Mutating a nanobody against a Tenacibaculum lipocalin

The target is a lipocalin family protein from Tenacibaculum: MKKTILKTMVLAISSLYFTSCSSSDEEPTSNLELSGIWKYQQKLVDGVDKLDDCQRKSTSNIKANGTFESTFYLETNGDCKIDDNVNGSWKRIDENKFKVVGKDVTINLINANKYELLINNQSNYKEVWIKQ

The starting nanobody, numbered sequentially rather than by an antibody scheme: EVQLAESGGGLVEPGGSLRLSCAASGRSIDDSNMGWGRQAPGKQRELVATITFDGITNYVDSVKGRFTISRDNAKNTVYLQMNSLKPEDTAVYYCNALYTISFTYPKDSWGQGTQVTVSS

Here is the predicted structure of the unmutated complex.
């Protein structure tokens, strides 16, 4: 949160958040349907899955409070290891429209255990996540 | 993880041309934004040319019109055609890949570099 990129986003976002002394920021009930631990199932580029078995160990813990914590696995020298952890924010804008780390995406809940993530104006890209 | 191997550097006279190649291995570059950076002695590395996964190019002013980045995804390779070379282009040139592990996790990688020397 103190990195240069976050400083730039905080400047853009700080006008939205600095006015809140309110204690009324309760998580919307609709946030509960996305909350939980999700496993990375597919990354489709032009309909072709780009994940390997190591990357499918990756997870995202989506929290109803508008944050997430992801753990990504990559193969290094034949060994499947955690490559990094990624933390960020998410917010529902409309039924299936979201901002994730400030970027607009579509998240379609196919069912309670599966969602698909689409990037706006990029029909050749889809992520598939399954509930763990 | 992607490994990037640059080649095609060398010694050239001012006004000359060189073509750099960057062979990627370990993963496909077809969903990656690619680029070339350079580092002159005593200076920080700078990206000078970029090409998106879908082919959109960008250049810094100092090389625009002289350098052309291109990609061949079938060969998993990126190129930098450098024309009208000047002594100030002398640097180690590095290939860069910015690839999307996930929408929330872009990752970049750099090659080991290839020396370009432009001397009169």

All structures and binding effects described here come from computation, and none has been measured.

What happens if the binder's CDR3 takes two tryptophans, T100W and I101W? In the starting design, our first reference, T100 lies against target Y125 and I101 against target F72 and L74, while their backbones hydrogen-bond to target K43 and Y40, respectively.

Result: Predicted binding is weaker, and the reference stays. Those contacts survive and W101 also reaches target Q55, but the binder shifts, bringing its F53 onto target Y125 and its K107 off target L74. The rings may fit only at the cost of a poorer overall seating.

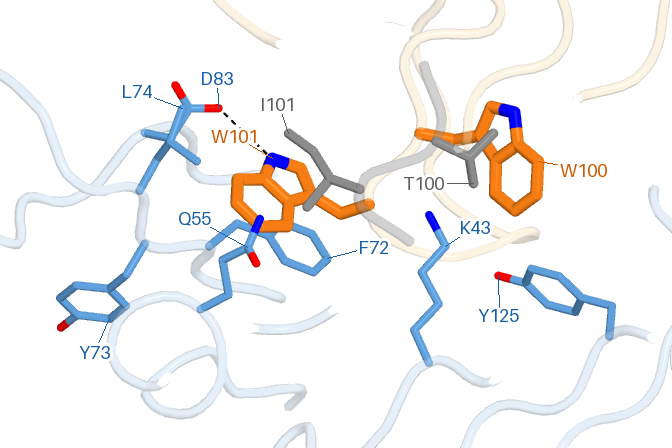
T100W and I101W near target K43, Q55, F72, L74 and Y125, with old side chains gray, new ones orange and target residues blue. Each close-up shows one of several predicted models, with close polar atoms joined by dashes; the text goes by what most predictions agree on, which may be fewer bonds.

Suppose the bulk goes one position along, with I101A and S102F? Binder I101 covers target F72 and L74, while S102 sits against target Y40 and F72 and hydrogen-bonds to E127.

Result: Predicted binding is much weaker, and the variant has no reliable placement on the target. Lost nonpolar contact at 101 or crowding at 102 could be responsible.

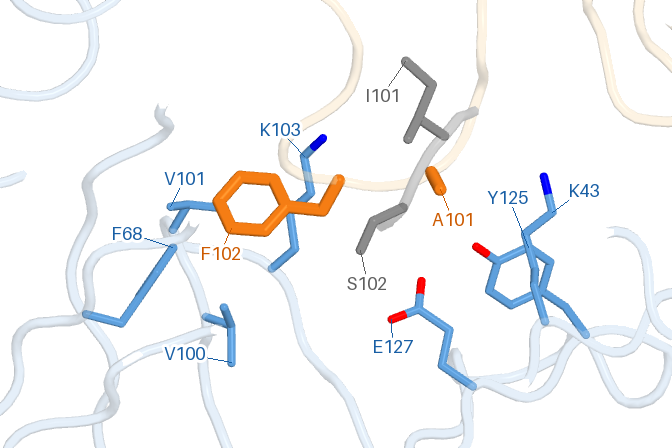
I101A and S102F overlaid on the reference pose, with target K43, F68, Y125 and E127.

Would a polar ring at 102 behave differently, with I101W and S102H? Again the binder gives up the isoleucine on target F72 and L74 and the serine bonded to target E127.

Result: This variant also has much weaker predicted binding, with an uncertain pose. W101 still docks when paired with W100, so suspicion falls on the histidine, which can hydrogen-bond but may need more room than serine.

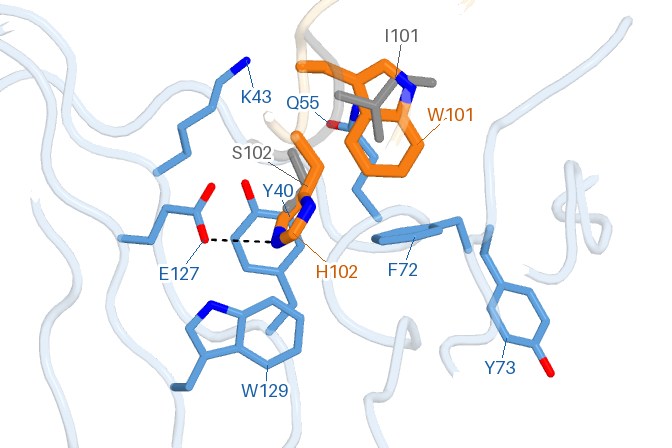
I101W and S102H among target Y40, Q55, F72, E127 and W129.

What about F53Q with S102K? Binder F53, in CDR2, only grazes target Q122 and N124, and the partner of S102, target E127, is an acid that could pair with lysine.

Result: Binding is predicted to be far weaker, and no dependable complex emerges. A complementary charge may not make up for a long side chain at 102, though losing the F53 ring could contribute.

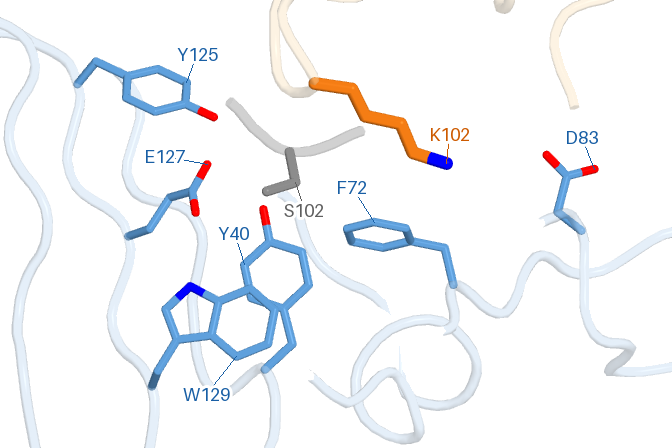
S102K superimposed on the reference pose, beside target Y40, F72, E127 and W129.

How does the binder respond to F53V and Y105F? Its F53 brushes target Q122 and N124, while Y105 rests on target F72, D83, D84 and V86 and hydrogen-bonds to D83.

Result: Predicted binding weakens sharply, leaving the pose unresolved. Phenylalanine lacks the hydroxyl that suits this partly acidic patch, but that loss cannot be separated from the change at 53.

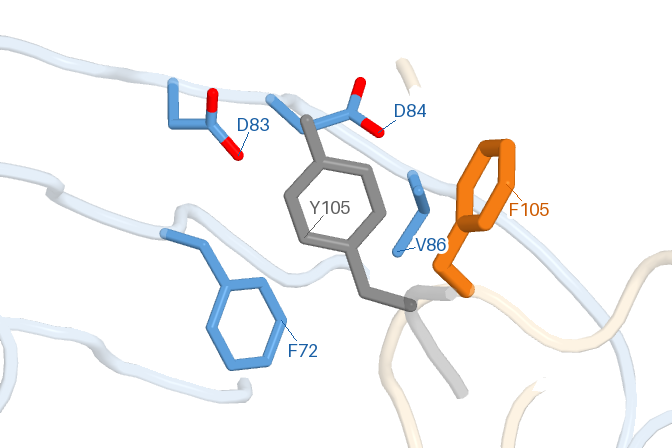
Y105F with target F72, D83, D84 and V86.

What if two positive charges are replaced, through R27H and K107T? Binder R27, in CDR1, is near the like-charged target K43. Binder K107 leans on target L74 and forms a salt bridge with D83.

Result: The prediction is much weaker binding, without a trustworthy pose. Any relief of repulsion at 27 is plausibly outweighed by losing the salt bridge, which threonine cannot make.

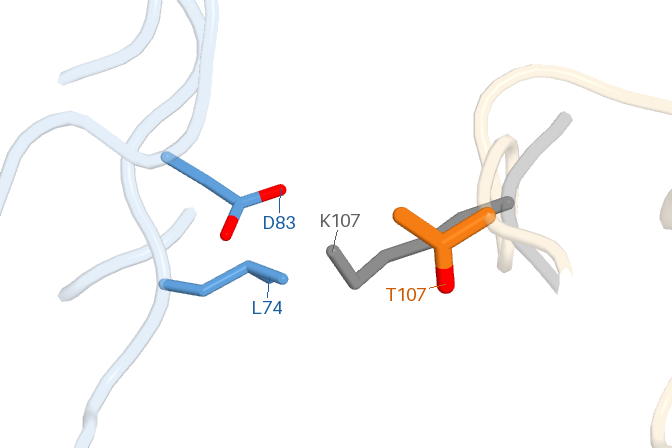
K107T placed on the reference pose, next to target L74 and D83.

Does a longer neutral residue serve at 107, in F53Y with K107Q? The original F53 skims target Q122 and N124, and K107 pairs with target D83.

Result: Once more predicted binding is far weaker and the placement doubtful. Both variants that neutralize 107 fare badly, which suggests its charge matters, although each carries a second mutation. The starting design remains the reference.

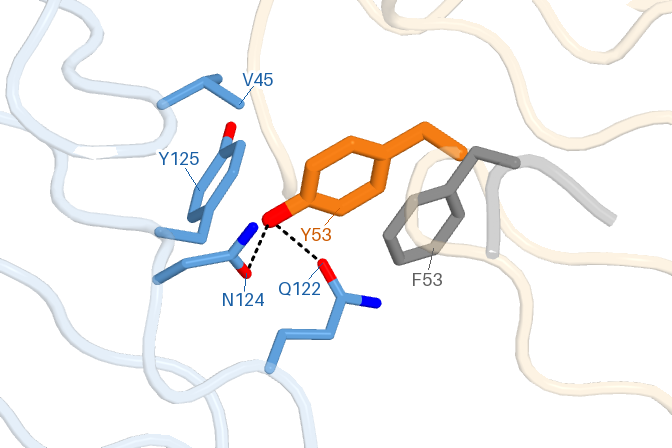
F53Y beside target V45, Q122, N124 and Y125.

What do N33D and F103V do together? Binder N33, in CDR1, has no lasting target contact. Binder F103 lies against target V100, K103, V105, L117 and I119, with a backbone hydrogen bond to E127.

Result: Predicted binding is stronger, and this variant becomes the reference. Binder V103 lets go of target V100 and V105, keeps the other contacts and adds a backbone hydrogen bond to target K103. A smaller, branched side chain may let the loop settle more comfortably. D33 has no steady partner either, but an indirect contribution remains possible.

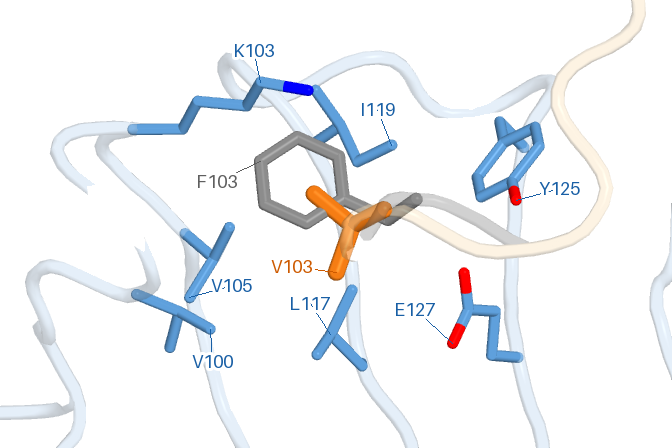
F103V among target V100, K103, V105, L117, I119 and E127.

How do two arginines fare, M34R and S102R? Binder M34 makes no regular contact with the target, while S102 still touches target Y40 and F72 and bonds to E127.

Result: Much weaker binding is predicted. R102 does form a salt bridge with target E127 and reaches W129, but its neighbors rearrange. Binder T100 leaves target Y125, T104 trades target F68 for V100, and a backbone bond from V103 moves from target K103 to Y125. The new bridge seems to come at the expense of the loop's fit. R34 may also disturb the nanobody's own core.

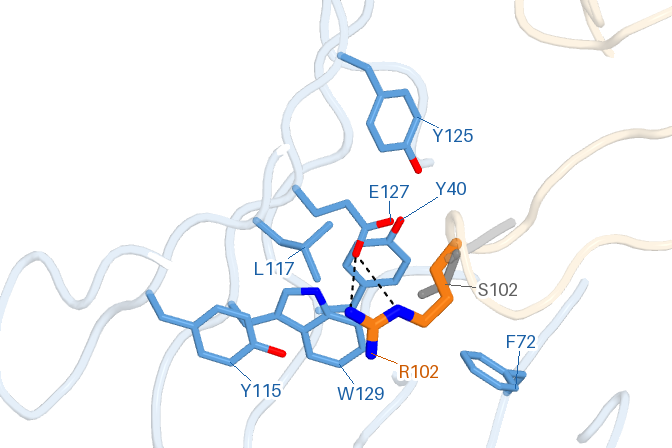
S102R with target Y40, F72, Y125, E127 and W129.

And if CDR3 receives L98P and T104R? Binder L98 has no consistent target partner, and T104 sits against target F68.

Result: Predicted binding is far weaker, with no clear docking arrangement. Proline could distort the base of the loop, and arginine could be too large and charged for the spot beside F68.

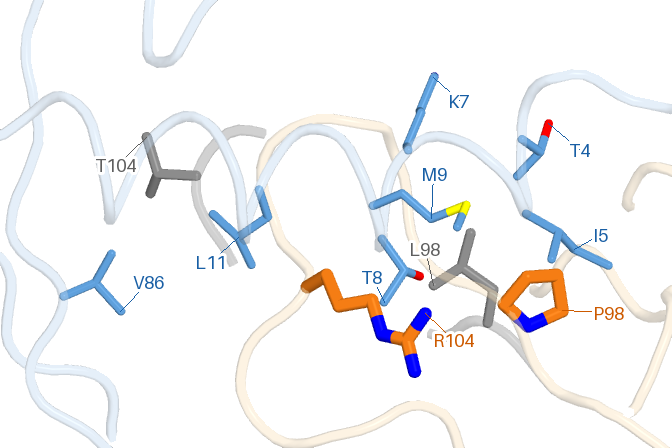
L98P and T104R overlaid on the reference pose, with target T8, M9, L11 and V86.

What follows from trimming one side chain and enlarging another, I101V and P106Y? Binder I101 contacts target F72 and L74, whereas P106 scarcely reaches target K103.

Result: The pair gives stronger predicted binding, and both mutations enter the reference. Binder V101 keeps the isoleucine's contacts, and Y106 lies against target K103. The pose shifts, adding packing of binder D31 on target K43, F53 on Y125 and K107 on D83, and taking binder E1 away from the like-charged D83. Binder D31 loses contact with target K50, and V103 loses its backbone bond to target K103. The gain may come from this broad reseating, which either mutation could cause.

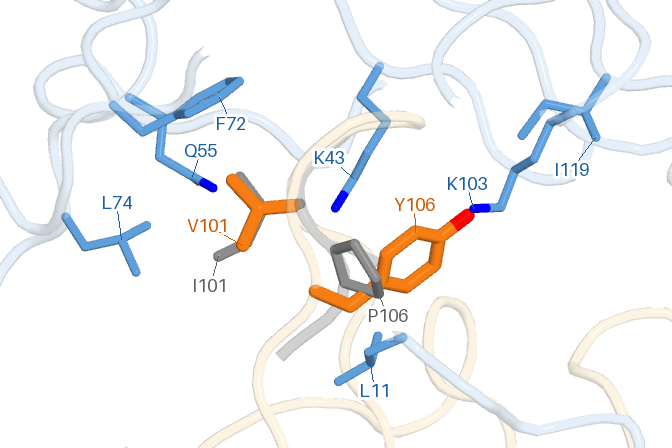
I101V and P106Y near target F72, L74, K103 and I119.

Where do S102L and Y105R take us? Binder S102 hydrogen-bonds to target E127, and Y105 spans target F72, V86 and the acidic pair D83 and D84.

Result: Predicted binding becomes much weaker, and the complex cannot be modelled with confidence. Leucine adds bulk and removes a hydroxyl, while arginine, despite its suitable charge, may replace the tyrosine ring poorly.

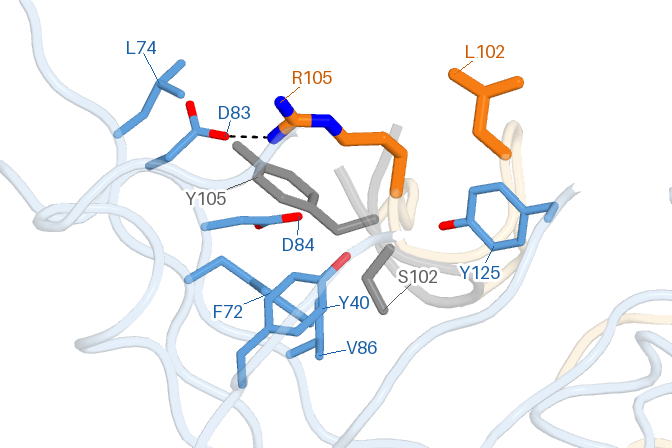
S102L and Y105R among target Y40, F72, D83, D84 and V86.

What is the effect of D33A with V101R? Binder D33 has no stable contact, and V101 rests on the nonpolar target residues F72 and L74.

Result: The variant is far weaker in predicted binding. R101 retains target L74 and the backbone bond to Y40 but loses F72. Binder Y99 loses its hydrogen bond to target Q55, binder D31 and K107 lose some packing, and R27 approaches the positive target K43. A long, charged side chain probably suits this patch badly, though removing D33 may matter too.

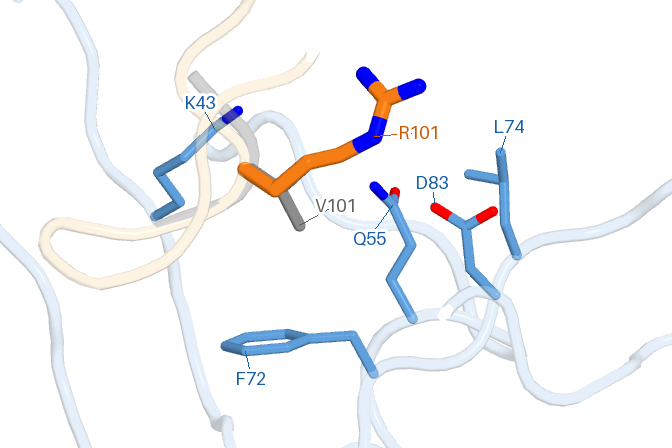
V101R beside target K43, Q55, F72, L74 and D83.

Now add one charge of each sign: what do S28E and Y106R bring? Binder S28, in CDR1, is just within reach of target K50, and Y106 lies on target K103.

Result: Binding is predicted to be stronger, so the reference takes on both mutations. E28 forms a salt bridge with target K50. R106 has no persistent contact, and binder K107 slips off target L74. The new bridge is the likeliest source of the gain, although it is not tested alone, and the ring at 106 appears dispensable.

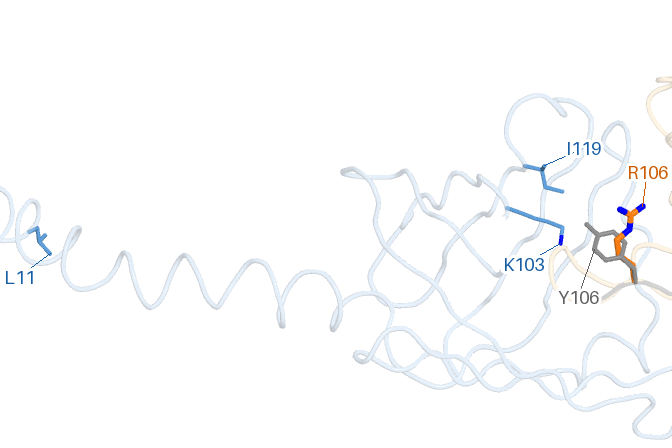
Y106R with target L11, K103 and I119.

What if isoleucine returns, V101I, together with Y105S? Binder V101 touches target F72 and L74, while Y105 covers target F72, D83, D84 and V86 and bonds to D83.

Result: Predicted binding is weaker. I101 makes the same contacts as valine. S105 keeps target F72 and hydrogen-bonds to D84, but gives up D83 and V86. That smaller footprint is a likely cost, apparently not repaid by binder Y99 reaching target L74 or V103 regaining its backbone bond to target K103.

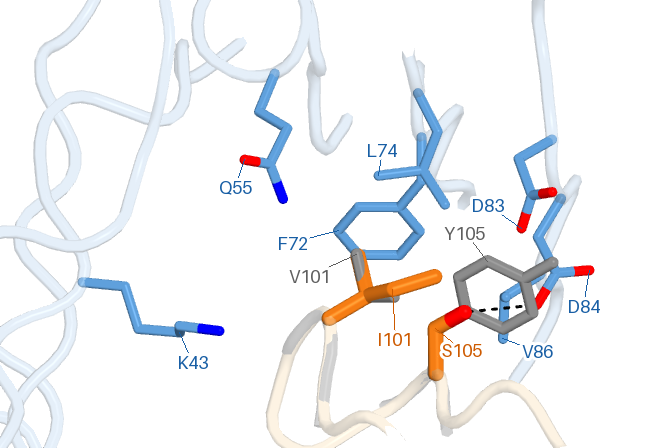
V101I and Y105S near target F72, L74, D83, D84 and V86.

How do D31E and F53R compare with the reference? Binder D31 forms a salt bridge with target K43, and F53 now sits against target V45, Q122, N124 and Y125.

Result: They give weaker predicted binding. E31 preserves the bridge and touches target V45 and K50, and binder Y99 gains a hydrogen bond to K43. R53, however, makes only glancing contact with the phenylalanine's partners, so lost aromatic packing is the more plausible cause.

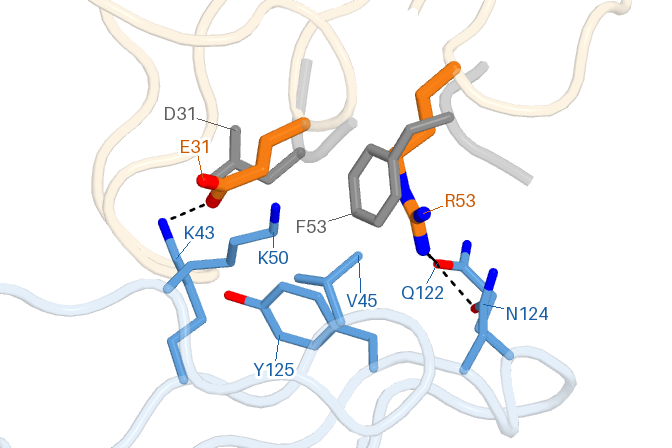
D31E and F53R among target K43, V45, K50, Q122, N124 and Y125.

What comes of pairing Y99L with S102L? Both original binder residues make hydrogen bonds, Y99 to target Q55 and S102 to target E127.

Result: Predicted binding is much weaker, and no pose can be trusted. Neither leucine side chain can hydrogen-bond. Every larger residue tried at 102 accompanies a large loss, which suggests a tight space, although none is tried alone.

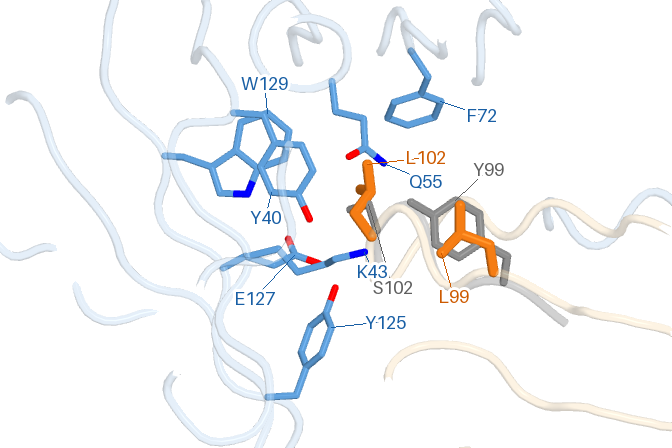
Y99L and S102L with target Y40, Q55, F72 and E127.

What about two smaller residues, Y99T and T104G? In the reference, binder Y99 bonds to target Q55 and T104 rests on target F68.

Result: Weaker binding is predicted, and the reference is kept. T99 finds no steady partner, and G104 only brushes target F68, V86 and V101. Binder V103 gains target V100, but binder V101 loses target L74 and R27 nears the like-charged target K43. Both mutations remove contacts, and glycine may also loosen the loop.

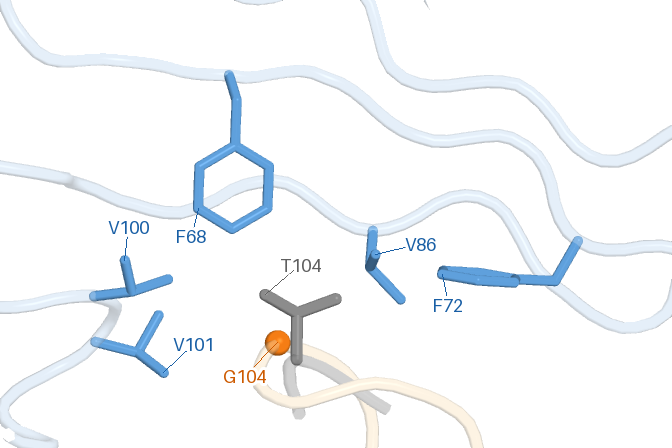
T104G beside target F68, F72, V86, V100 and V101.

The best design overall carries S28E, N33D, I101V, F103V and P106R, and its predicted binding is much stronger than that of the start: EVQLAESGGGLVEPGGSLRLSCAASGREIDDSDMGWGRQAPGKQRELVATITFDGITNYVDSVKGRFTISRDNAKNTVYLQMNSLKPEDTAVYYCNALYTVSVTYRKDSWGQGTQVTVSS

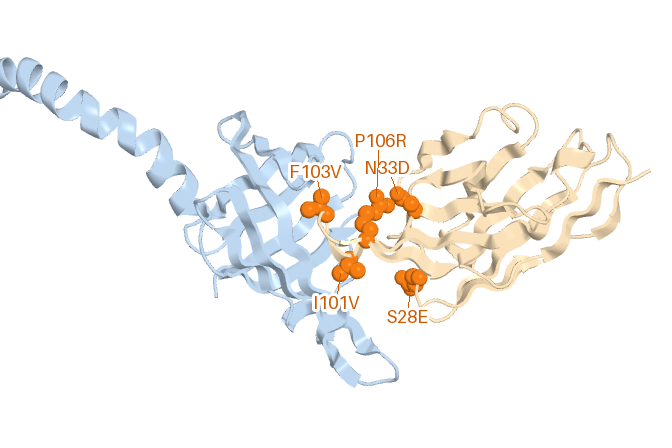
The whole final complex, with the target pale blue, the binder pale orange and side chains that differ from the start as orange spheres.

So what does this target want from a binder? The predictions favor a CDR3 held by backbone hydrogen bonds from positions 100, 101 and 103 to target K43, Y40 and E127, with modest side chains along that stretch. Valine suits 101, on target F72 and L74, and also 103, on target L117 and I119. Threonines at 100 and 104 meet target Y125 and F68, and a small serine at 102 bonds to target E127. On either side, the favored binder keeps Y99 for target Q55, and both Y105 and a positive K107 for the patch around target D83.

Outside CDR3, the predictions favor acidic binder residues at 28, 30 and 31, facing target K50 and K43, and phenylalanine at 53 against target V45 and Y125. They disfavor enlarging 102, putting very bulky or charged residues at 101, neutralizing 107, or replacing F53, T104 or Y105. Because the mutations come in pairs, each preference is an inference, and the one with the most repeated support is to keep 102 small.